# Substitutions in an antibody Fv against a Vulcanisaeta UPF0033 protein

The antibody covered a patch of strands and loops on the UPF0033 domain-containing protein from Vulcanisaeta. Most of this surface came from the N-terminal segment, a proline-valine-glycine stretch and the C-terminal tail, which together presented hydrophobic side chains, several charges and accessible backbone.

Target sequence: MRVGELTVDLRGIGCPYGSTLAIQNFRDAPVGSVITFILDDEECYLTLKRLFPLLGQRVIKTEEQNKVYKLSVLKVRFF

Starting Fv: VH: QVQLVQSGAEVKKPGASVKVSCKAFGYNFTSYWIHWVRQAPGQGLEWVGWINPKSGLTNYAQKFQGRVTMTRDTSISTAYMELSRLRSDDTAVYYCARLDDSPNALDIWGQGTMVTVSS VL: DIQMTQSPSSVSASVGDRVTIACRASESISNRLNWYQQRPGKAPQLLIYAASNLHSGVPSRFSGSGSGTDFTLTINSLQPEDFATYYCQQYQMLPLTFGGGTKLEIK

Predicted complex (target, then binder):
Amino acid sequence: MRVGELTVDLRGIGCPYGSTLAIQNFRDAPVGSVITFILDDEECYLTLKRLFPLLGQRVIKTEEQNKVYKLSVLKVRFF
Amino acid sequence: QVQLVQSGAEVKKPGASVKVSCKAFGYNFTSYWIHWVRQAPGQGLEWVGWINPKSGLTNYAQKFQGRVTMTRDTSISTAYMELSRLRSDDTAVYYCARLDDSPNALDIWGQGTMVTVSS
Amino acid sequence: DIQMTQSPSSVSASVGDRVTIACRASESISNRLNWYQQRPGKAPQLLIYAASNLHSGVPSRFSGSGSGTDFTLTINSLQPEDFATYYCQQYQMLPLTFGGGTKLEIK
């Protein structure tokens, strides 16, 4: 059950499979949810960071430390 | 047995603040979001915002930004909504309601708290 | 913001009548619409979720239909307890918004 906040660990998963999993986990969440993605593939991280705003969502936090990337996205609307 | 019980009616003067409580019974408080919805006398329902009781994260309707604060105390399974700089058009019944994300609806509502703002 | 428009704003009907209430969204919301019933002096209660699904304990005389922008709530064979105000609510996007309500009154 996904209620409110979800953390999705995508370390060890490159793109395009990583971004597919990220979108699948995000799509089913209710509007107002904050989903945090943890990645270790920079290309995948940058792709998602650009993709979510294009889908009408709001990136609310990013962390980049020691080749670990965290991306927190507020679900503003269904797509 | 699942229910939300709100604090009692309040009468306030313009410029004051009010804090309404919403205590959860019969379920795991941190597993469901709490929404706040108000209803002015004779009017419809208006969404104020929500709080995630687990994290404390909130989202407020733009109309209330800067005047509303939603908090919670997980040790007593209670959510709070505080509205500041009250004015007469804030007179309303304020409801808390639980969001069930499956079916993505407000499935349990508190009984409502009447807040009257008058000089 | 997505505006939700309900019609009619009120309706008078008799026990046993069939009543249809409309709700229109200002843009497509797919099936992401809930209906709530509010009896006089009481909190709203969930009636229908995802446009057409009855919440647990809701009598089968209630039904919901529609998708996209146009939705209806139908009550077959009205009962005395059905005289209430009905609200639609979209969850397609923030902010969550409600229709203005339809008051169902006894004739």

All structures and binding effects described here were predicted by computation, and none was measured in an experiment. Residues were numbered sequentially along each chain, without an antibody numbering scheme. Each candidate was built on and compared with the baseline, the best design up to that point, beginning with the starting Fv.

## 1. Heavy-chain D101S and light-chain M93E

The D101S/M93E variant was predicted to bind the target about as well as the baseline. In CDR-H3, Asp101 had rested against target Met1 and Val3 and hydrogen-bonded to the Arg2 backbone, whereas serine only grazed them. In CDR-L3, Glu93 formed a salt bridge with target Arg77, but light-chain Glu27 lost its own, so the arginine apparently just changed partners. Neither substitution was kept.

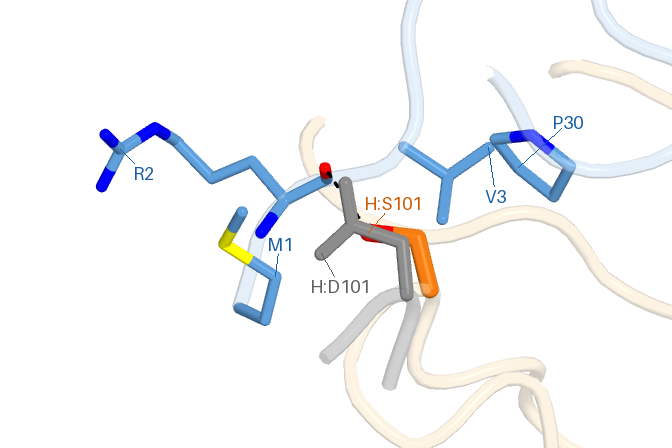
Heavy-chain D101S, with the old side chain in gray, the new one in orange, and target Met1, Arg2, Val3 and Pro30 in blue. Throughout, dashed lines are the polar contacts of just the one model drawn; only those that persist from model to model count as bonds in the text.

## 2. Heavy-chain N104Y and light-chain M93A

Variant N104Y/M93A was predicted to be affinity-enhancing. Asn104 in CDR-H3 had hardly reached target Pro30, while tyrosine lay against Pro30 and Val31 and hydrogen-bonded to the Val31 backbone. Light-chain Ala93 still touched target Arg77.

Elsewhere in the heavy chain, Asn52 gained a hydrogen bond to target Glu5, Asp101 gained a salt bridge with target Arg2, and Trp33 lost contact with target Ser33. The tyrosine contacts offered a plausible explanation, but this candidate could not separate the two substitutions. Both entered the baseline.

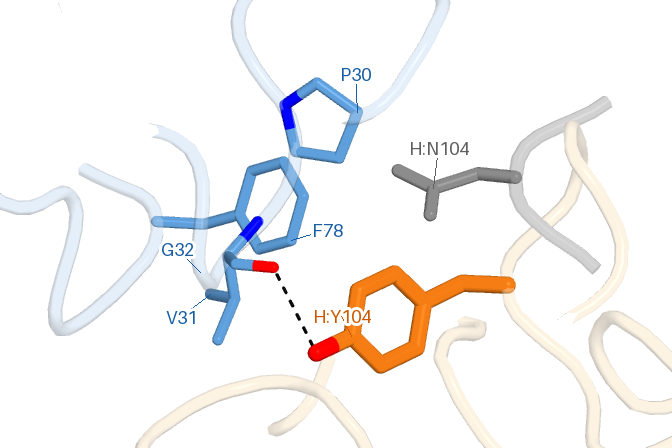
Heavy-chain N104Y beside target Pro30, Val31, Gly32 and Phe78.

## 3. Light-chain R32N

Set against the baseline, the R32N variant bound about the same in the prediction. Arginine and asparagine at this CDR-L1 position both contacted target Phe78, suggesting that neither the positive charge nor the full length of arginine was required. The baseline kept Arg32.

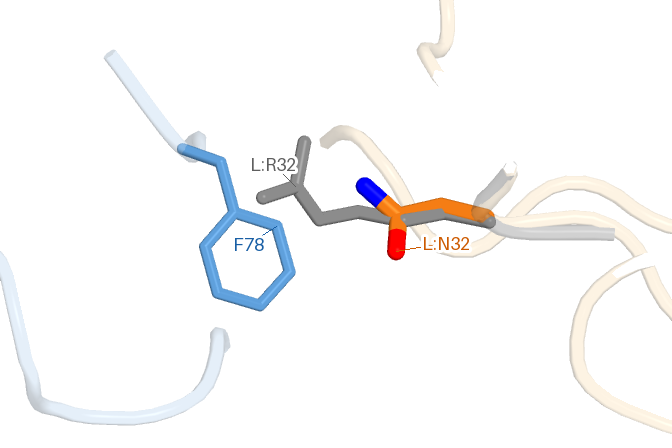
Light-chain R32N beside target Phe78.

## 4. Heavy-chain W33Y

Predicted affinity for the target after W33Y: greatly improved. Tryptophan in CDR-H1 had covered target Val3, Gly4 and Gly32. Tyrosine preserved those contacts and added a hydrogen bond to the Gly32 backbone, and light-chain Tyr91 came into contact with target Phe78. Glycines leave the main chain accessible, which probably suited a flat ring tipped with a hydroxyl. W33Y was carried forward.

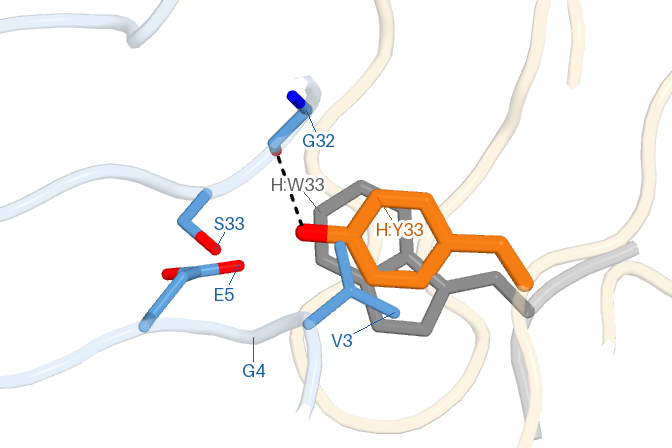
Heavy-chain W33Y with target Val3, Gly4, Glu5, Gly32 and Ser33.

## 5. Heavy-chain N59Q

The N59Q variant was expected to bind less tightly than the baseline. Asn59 in CDR-H2 had only brushed target Arg58 and Leu74, and the longer glutamine hydrogen-bonded to the first and pressed against the second. These added contacts did not explain the decline, although placing a polar amide near leucine may have carried a desolvation cost. The substitution was dropped.

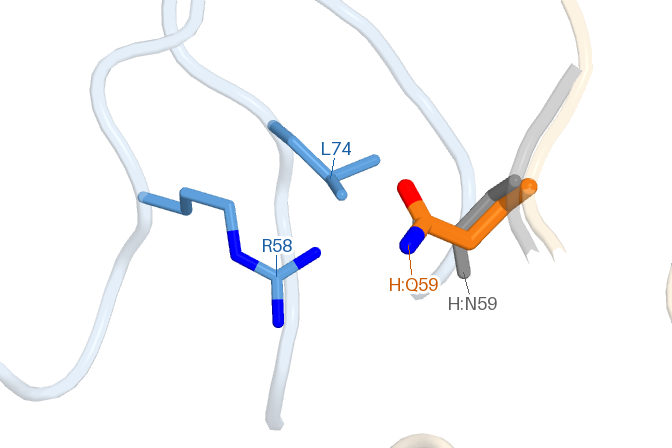
Heavy-chain N59Q near target Arg58 and Leu74.

## 6. Heavy-chain N59L

Variant N59L was computed to be affinity-enhancing. Leucine settled against target Leu74, which asparagine had scarcely reached. Since glutamine had also met Leu74 and fared worse, the benefit probably came from pairing two nonpolar side chains, with no amide to strip of water. Leu59 joined the baseline.

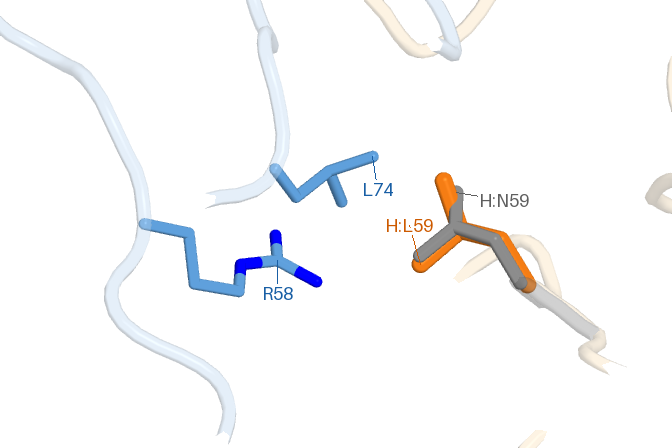
Heavy-chain N59L near target Arg58 and Leu74.

## 7. Heavy-chain Y33F

The Y33F variant versus the baseline: modelled binding was weaker. Phenylalanine stayed on target Val3 and Gly4 but lost both the packing and the backbone hydrogen bond at Gly32. Because the two side chains differ only by a hydroxyl, this pointed to that group as part of the advantage of tyrosine. Tyr33 was retained.

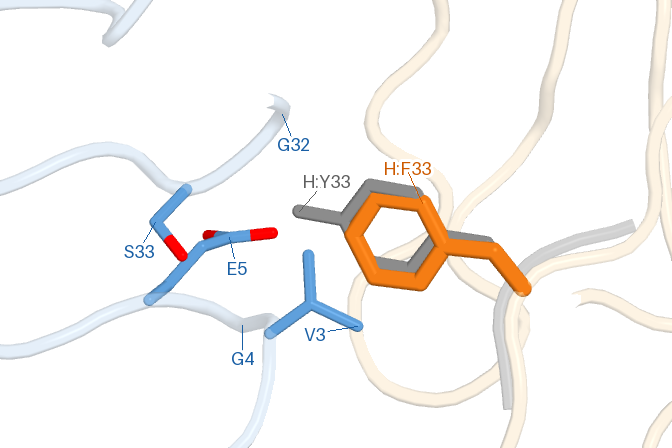
Heavy-chain Y33F with target Val3, Gly4 and Gly32.

## 8. Heavy-chain Y104N

Computed affinity after Y104N: sharply reduced. Tyrosine had contacted target Val3, Pro30 and Val31 and bonded to the Val31 backbone, whereas the restored asparagine merely skimmed Val3 and Pro30. Light-chain Tyr91 also lost target Phe78. This reversion isolated position 104 and supported tyrosine as the main source of the gain in candidate 2. Tyr104 stayed.

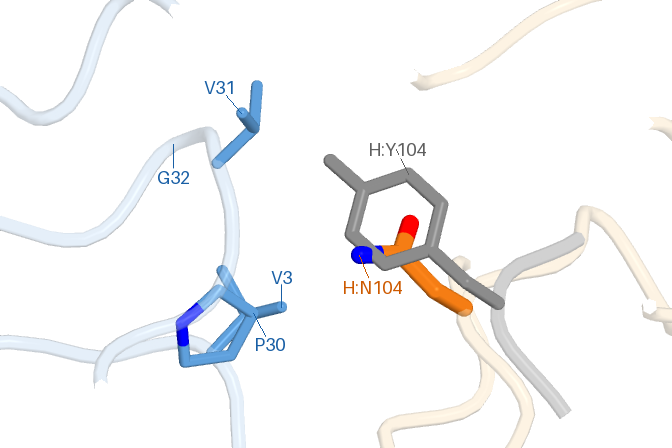
Heavy-chain Y104N beside target Val3, Pro30, Val31 and Gly32.

## 9. Light-chain R32V

The R32V variant was predicted to hold the target less tightly than the baseline. Valine, like arginine, touched target Phe78, and light-chain Leu94 gained a contact with target Leu74, so the contacts gave no clear cause. As asparagine had been tolerated on an earlier baseline, the site may have preferred a polar side chain or disfavored beta-branching. R32V was set aside.

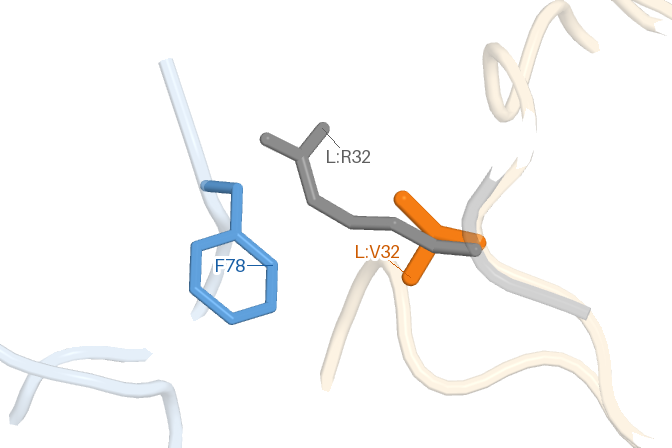
Light-chain R32V next to target Phe78.

## 10. Light-chain A93M

Variant A93M was modelled as affinity-preserving. The restored methionine contacted target Arg77 just as alanine had, and its extra length found no new partner. This suggested that M93A had contributed little to candidate 2. The baseline kept Ala93.

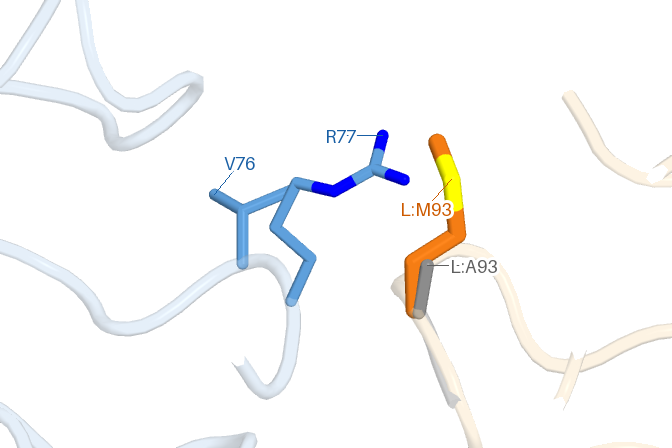
Light-chain A93M beside target Val76 and Arg77.

## 11. Heavy-chain S31D and Y33L

Compared with the baseline, the S31D/Y33L variant bound far more weakly in the prediction. Position 31 in CDR-H1 made only glancing contact as either serine or aspartate. Leu33 kept target Val3 but lost Gly4 and Gly32, including the backbone hydrogen bond.

In neighboring CDR-H2, Trp50 parted from target Gly32, and Asn52 and Leu57 from target Glu5. New bonds from heavy-chain Asp100 and Asp101 to target Arg2 evidently did not compensate. Loss of the ring was a plausible cause, though neither substitution was tested alone. Both were discarded.

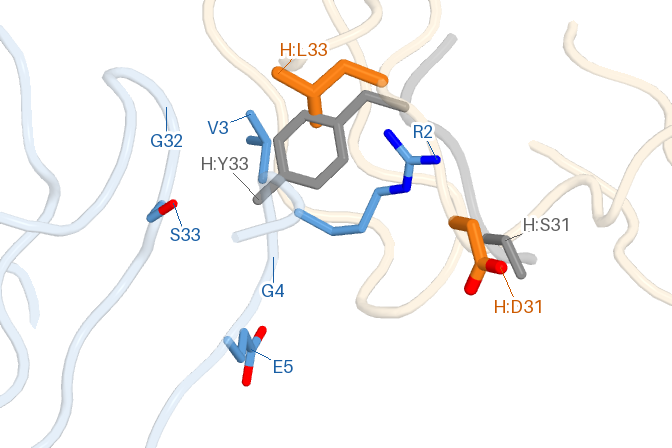
Heavy-chain Y33L and S31D with target Arg2, Val3, Gly4, Glu5 and Gly32.

## 12. Heavy-chain Y33W

Expected affinity after Y33W: greatly reduced. Tryptophan touched target Val3 and Gly32 but lacked the Gly4 contact and Gly32 hydrogen bond of tyrosine, and heavy-chain Trp50 lost target Leu74. In agreement with candidate 4, a larger ring seemed unable to replace a well-placed hydroxyl. The baseline was unchanged.

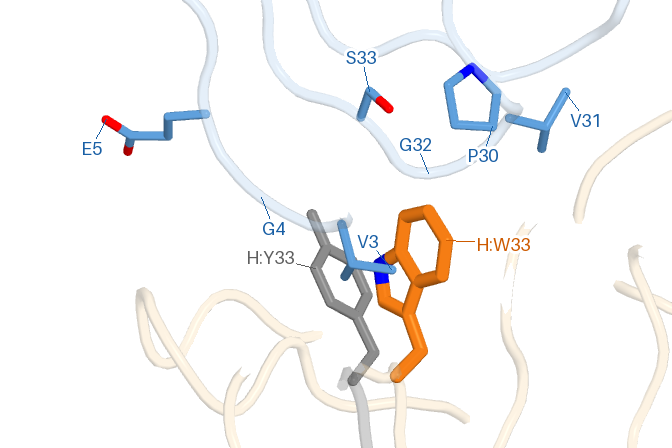
Heavy-chain Y33W among target Val3 to Glu5 and Pro30 to Ser33.

## 13. Light-chain Q92Y

The Q92Y variant was expected to bind less tightly than the baseline. Gln92 in CDR-L3 had hydrogen-bonded to the backbone of target Phe78 through both its main chain and its side chain. Tyrosine kept the main-chain bond but traded the other for packing against Phe78, while light-chain Tyr91 lost its contact there. The new ring probably did not repay those losses, and Gln92 was retained.

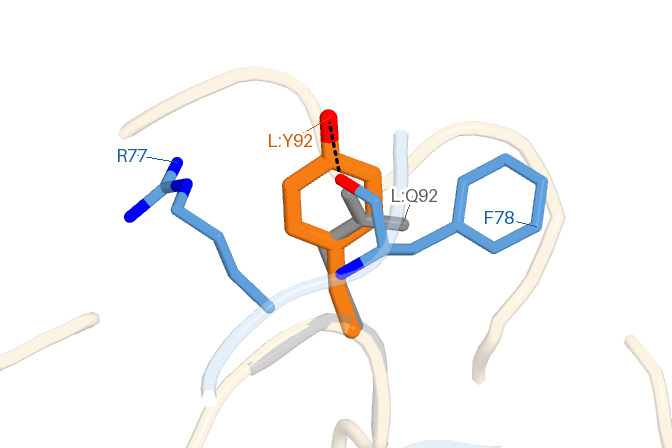
Light-chain Q92Y beside target Arg77 and Phe78.

## 14. Heavy-chain Y33A

Variant Y33A was predicted to be strongly affinity-lowering. Alanine gave up the packing and hydrogen bond of tyrosine, leaving only a faint contact with target Val3. Heavy-chain Leu57 shifted from target Glu5 and Val34 to Ile60, and heavy-chain Leu59 came away from target Leu74. The ring therefore appeared to help seat CDR-H2 as well. Y33A was not kept.

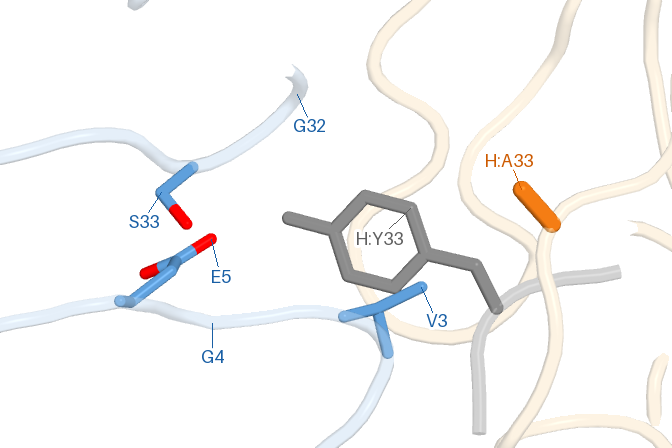
Heavy-chain Y33A with target Val3, Gly4, Glu5, Gly32 and Ser33.

## 15. Light-chain L94N

The L94N variant versus the baseline: computed binding was weaker. Leu94 in CDR-L3 had nestled against target Val31 and Val76. Asparagine preserved the main-chain hydrogen bond with Val76 but lost the packing on both valines, suggesting that this spot called for a nonpolar side chain. Leu94 stayed.

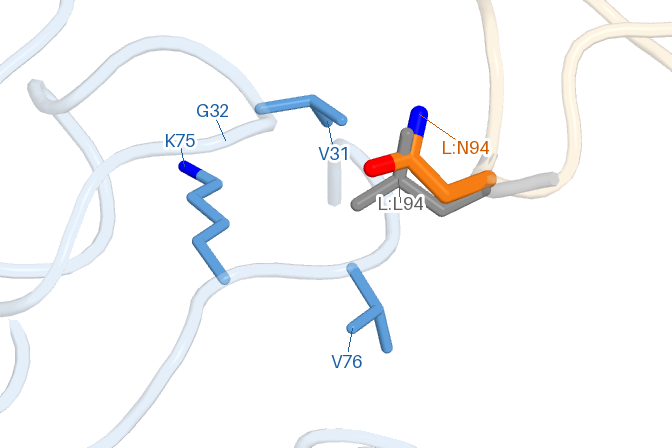
Light-chain L94N near target Val31, Gly32, Lys75 and Val76.

## 16. Heavy-chain D101Y and light-chain E27W

Predicted affinity after D101Y with E27W: sharply reduced. Heavy-chain Tyr101 still touched and hydrogen-bonded to target Arg2, but the salt bridge made by aspartate was gone, along with its packing and backbone hydrogen bond at target Val3. In CDR-L1, Glu27 had paired with target Arg77, whereas tryptophan found no lasting contact. Removing both charge pairs probably caused the decline, though their shares could not be separated. Neither substitution was adopted.

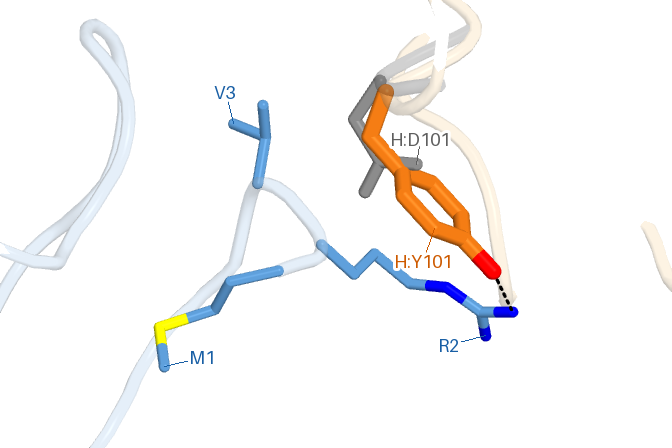
Heavy-chain D101Y beside target Met1, Arg2 and Val3.

## 17. Light-chain R32G and L94I

The R32G/L94I variant was modelled to bind less tightly than the baseline. Glycine at light-chain position 32 lost the contact with target Phe78. Ile94, like leucine, met target Val31 and Val76 and kept the main-chain hydrogen bond. The visible loss lay at position 32, but a cost from the different branching of isoleucine could not be excluded. The pair was dropped.

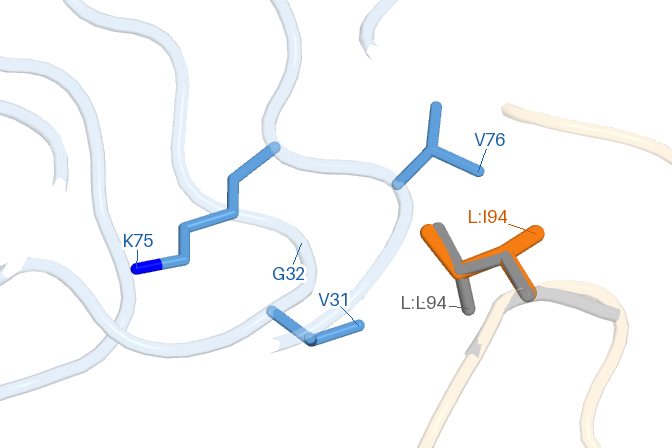
Light-chain L94I near target Val31, Gly32, Lys75 and Val76.

## The best design and what the predictions favored

The best design was candidate 6, which carried heavy-chain W33Y, N59L and N104Y with light-chain M93A. It was predicted to bind far better than the starting Fv, and its interface was modelled with confidence.

Final Fv: VH: QVQLVQSGAEVKKPGASVKVSCKAFGYNFTSYYIHWVRQAPGQGLEWVGWINPKSGLTLYAQKFQGRVTMTRDTSISTAYMELSRLRSDDTAVYYCARLDDSPYALDIWGQGTMVTVSS VL: DIQMTQSPSSVSASVGDRVTIACRASESISNRLNWYQQRPGKAPQLLIYAASNLHSGVPSRFSGSGSGTDFTLTINSLQPEDFATYYCQQYQALPLTFGGGTKLEIK

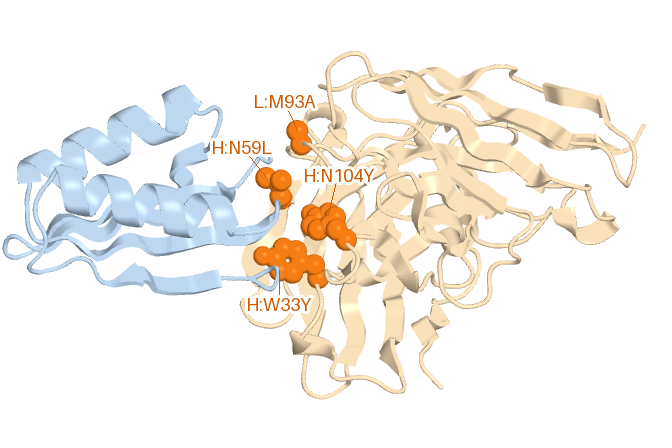
The whole final complex, with the target in pale blue, the binder in pale orange and side chains that differ from the start as orange spheres.

Above all, the predictions favored tyrosines at heavy-chain positions 33 and 104, each laying a ring on small target residues while hydrogen-bonding to the target backbone, at Gly32 and Val31 respectively. Around them, they favored leucine at heavy-chain 59 against target Leu74, and at light-chain 94 against target Val31 and Val76.

Polar contacts completed the interface. Heavy-chain Asp101 and light-chain Glu27 paired with target Arg2 and Arg77, although neither acid was tested alone, and light-chain Gln92 held the backbone of target Phe78. Light-chain 93 accepted alanine or methionine, and light-chain 32 accepted arginine or asparagine but fared worse with valine.

The predictions argued against phenylalanine, tryptophan or alanine at heavy-chain 33, against amides in place of Tyr104 or either leucine, and against exchanging both acids or Gln92 for aromatic residues. Added bulk or an extra hydrogen bond was not enough in itself: the favored side chains matched the surface they faced, with nonpolar groups on valine and leucine, acids near arginine, and hydroxyl-bearing rings over accessible backbone.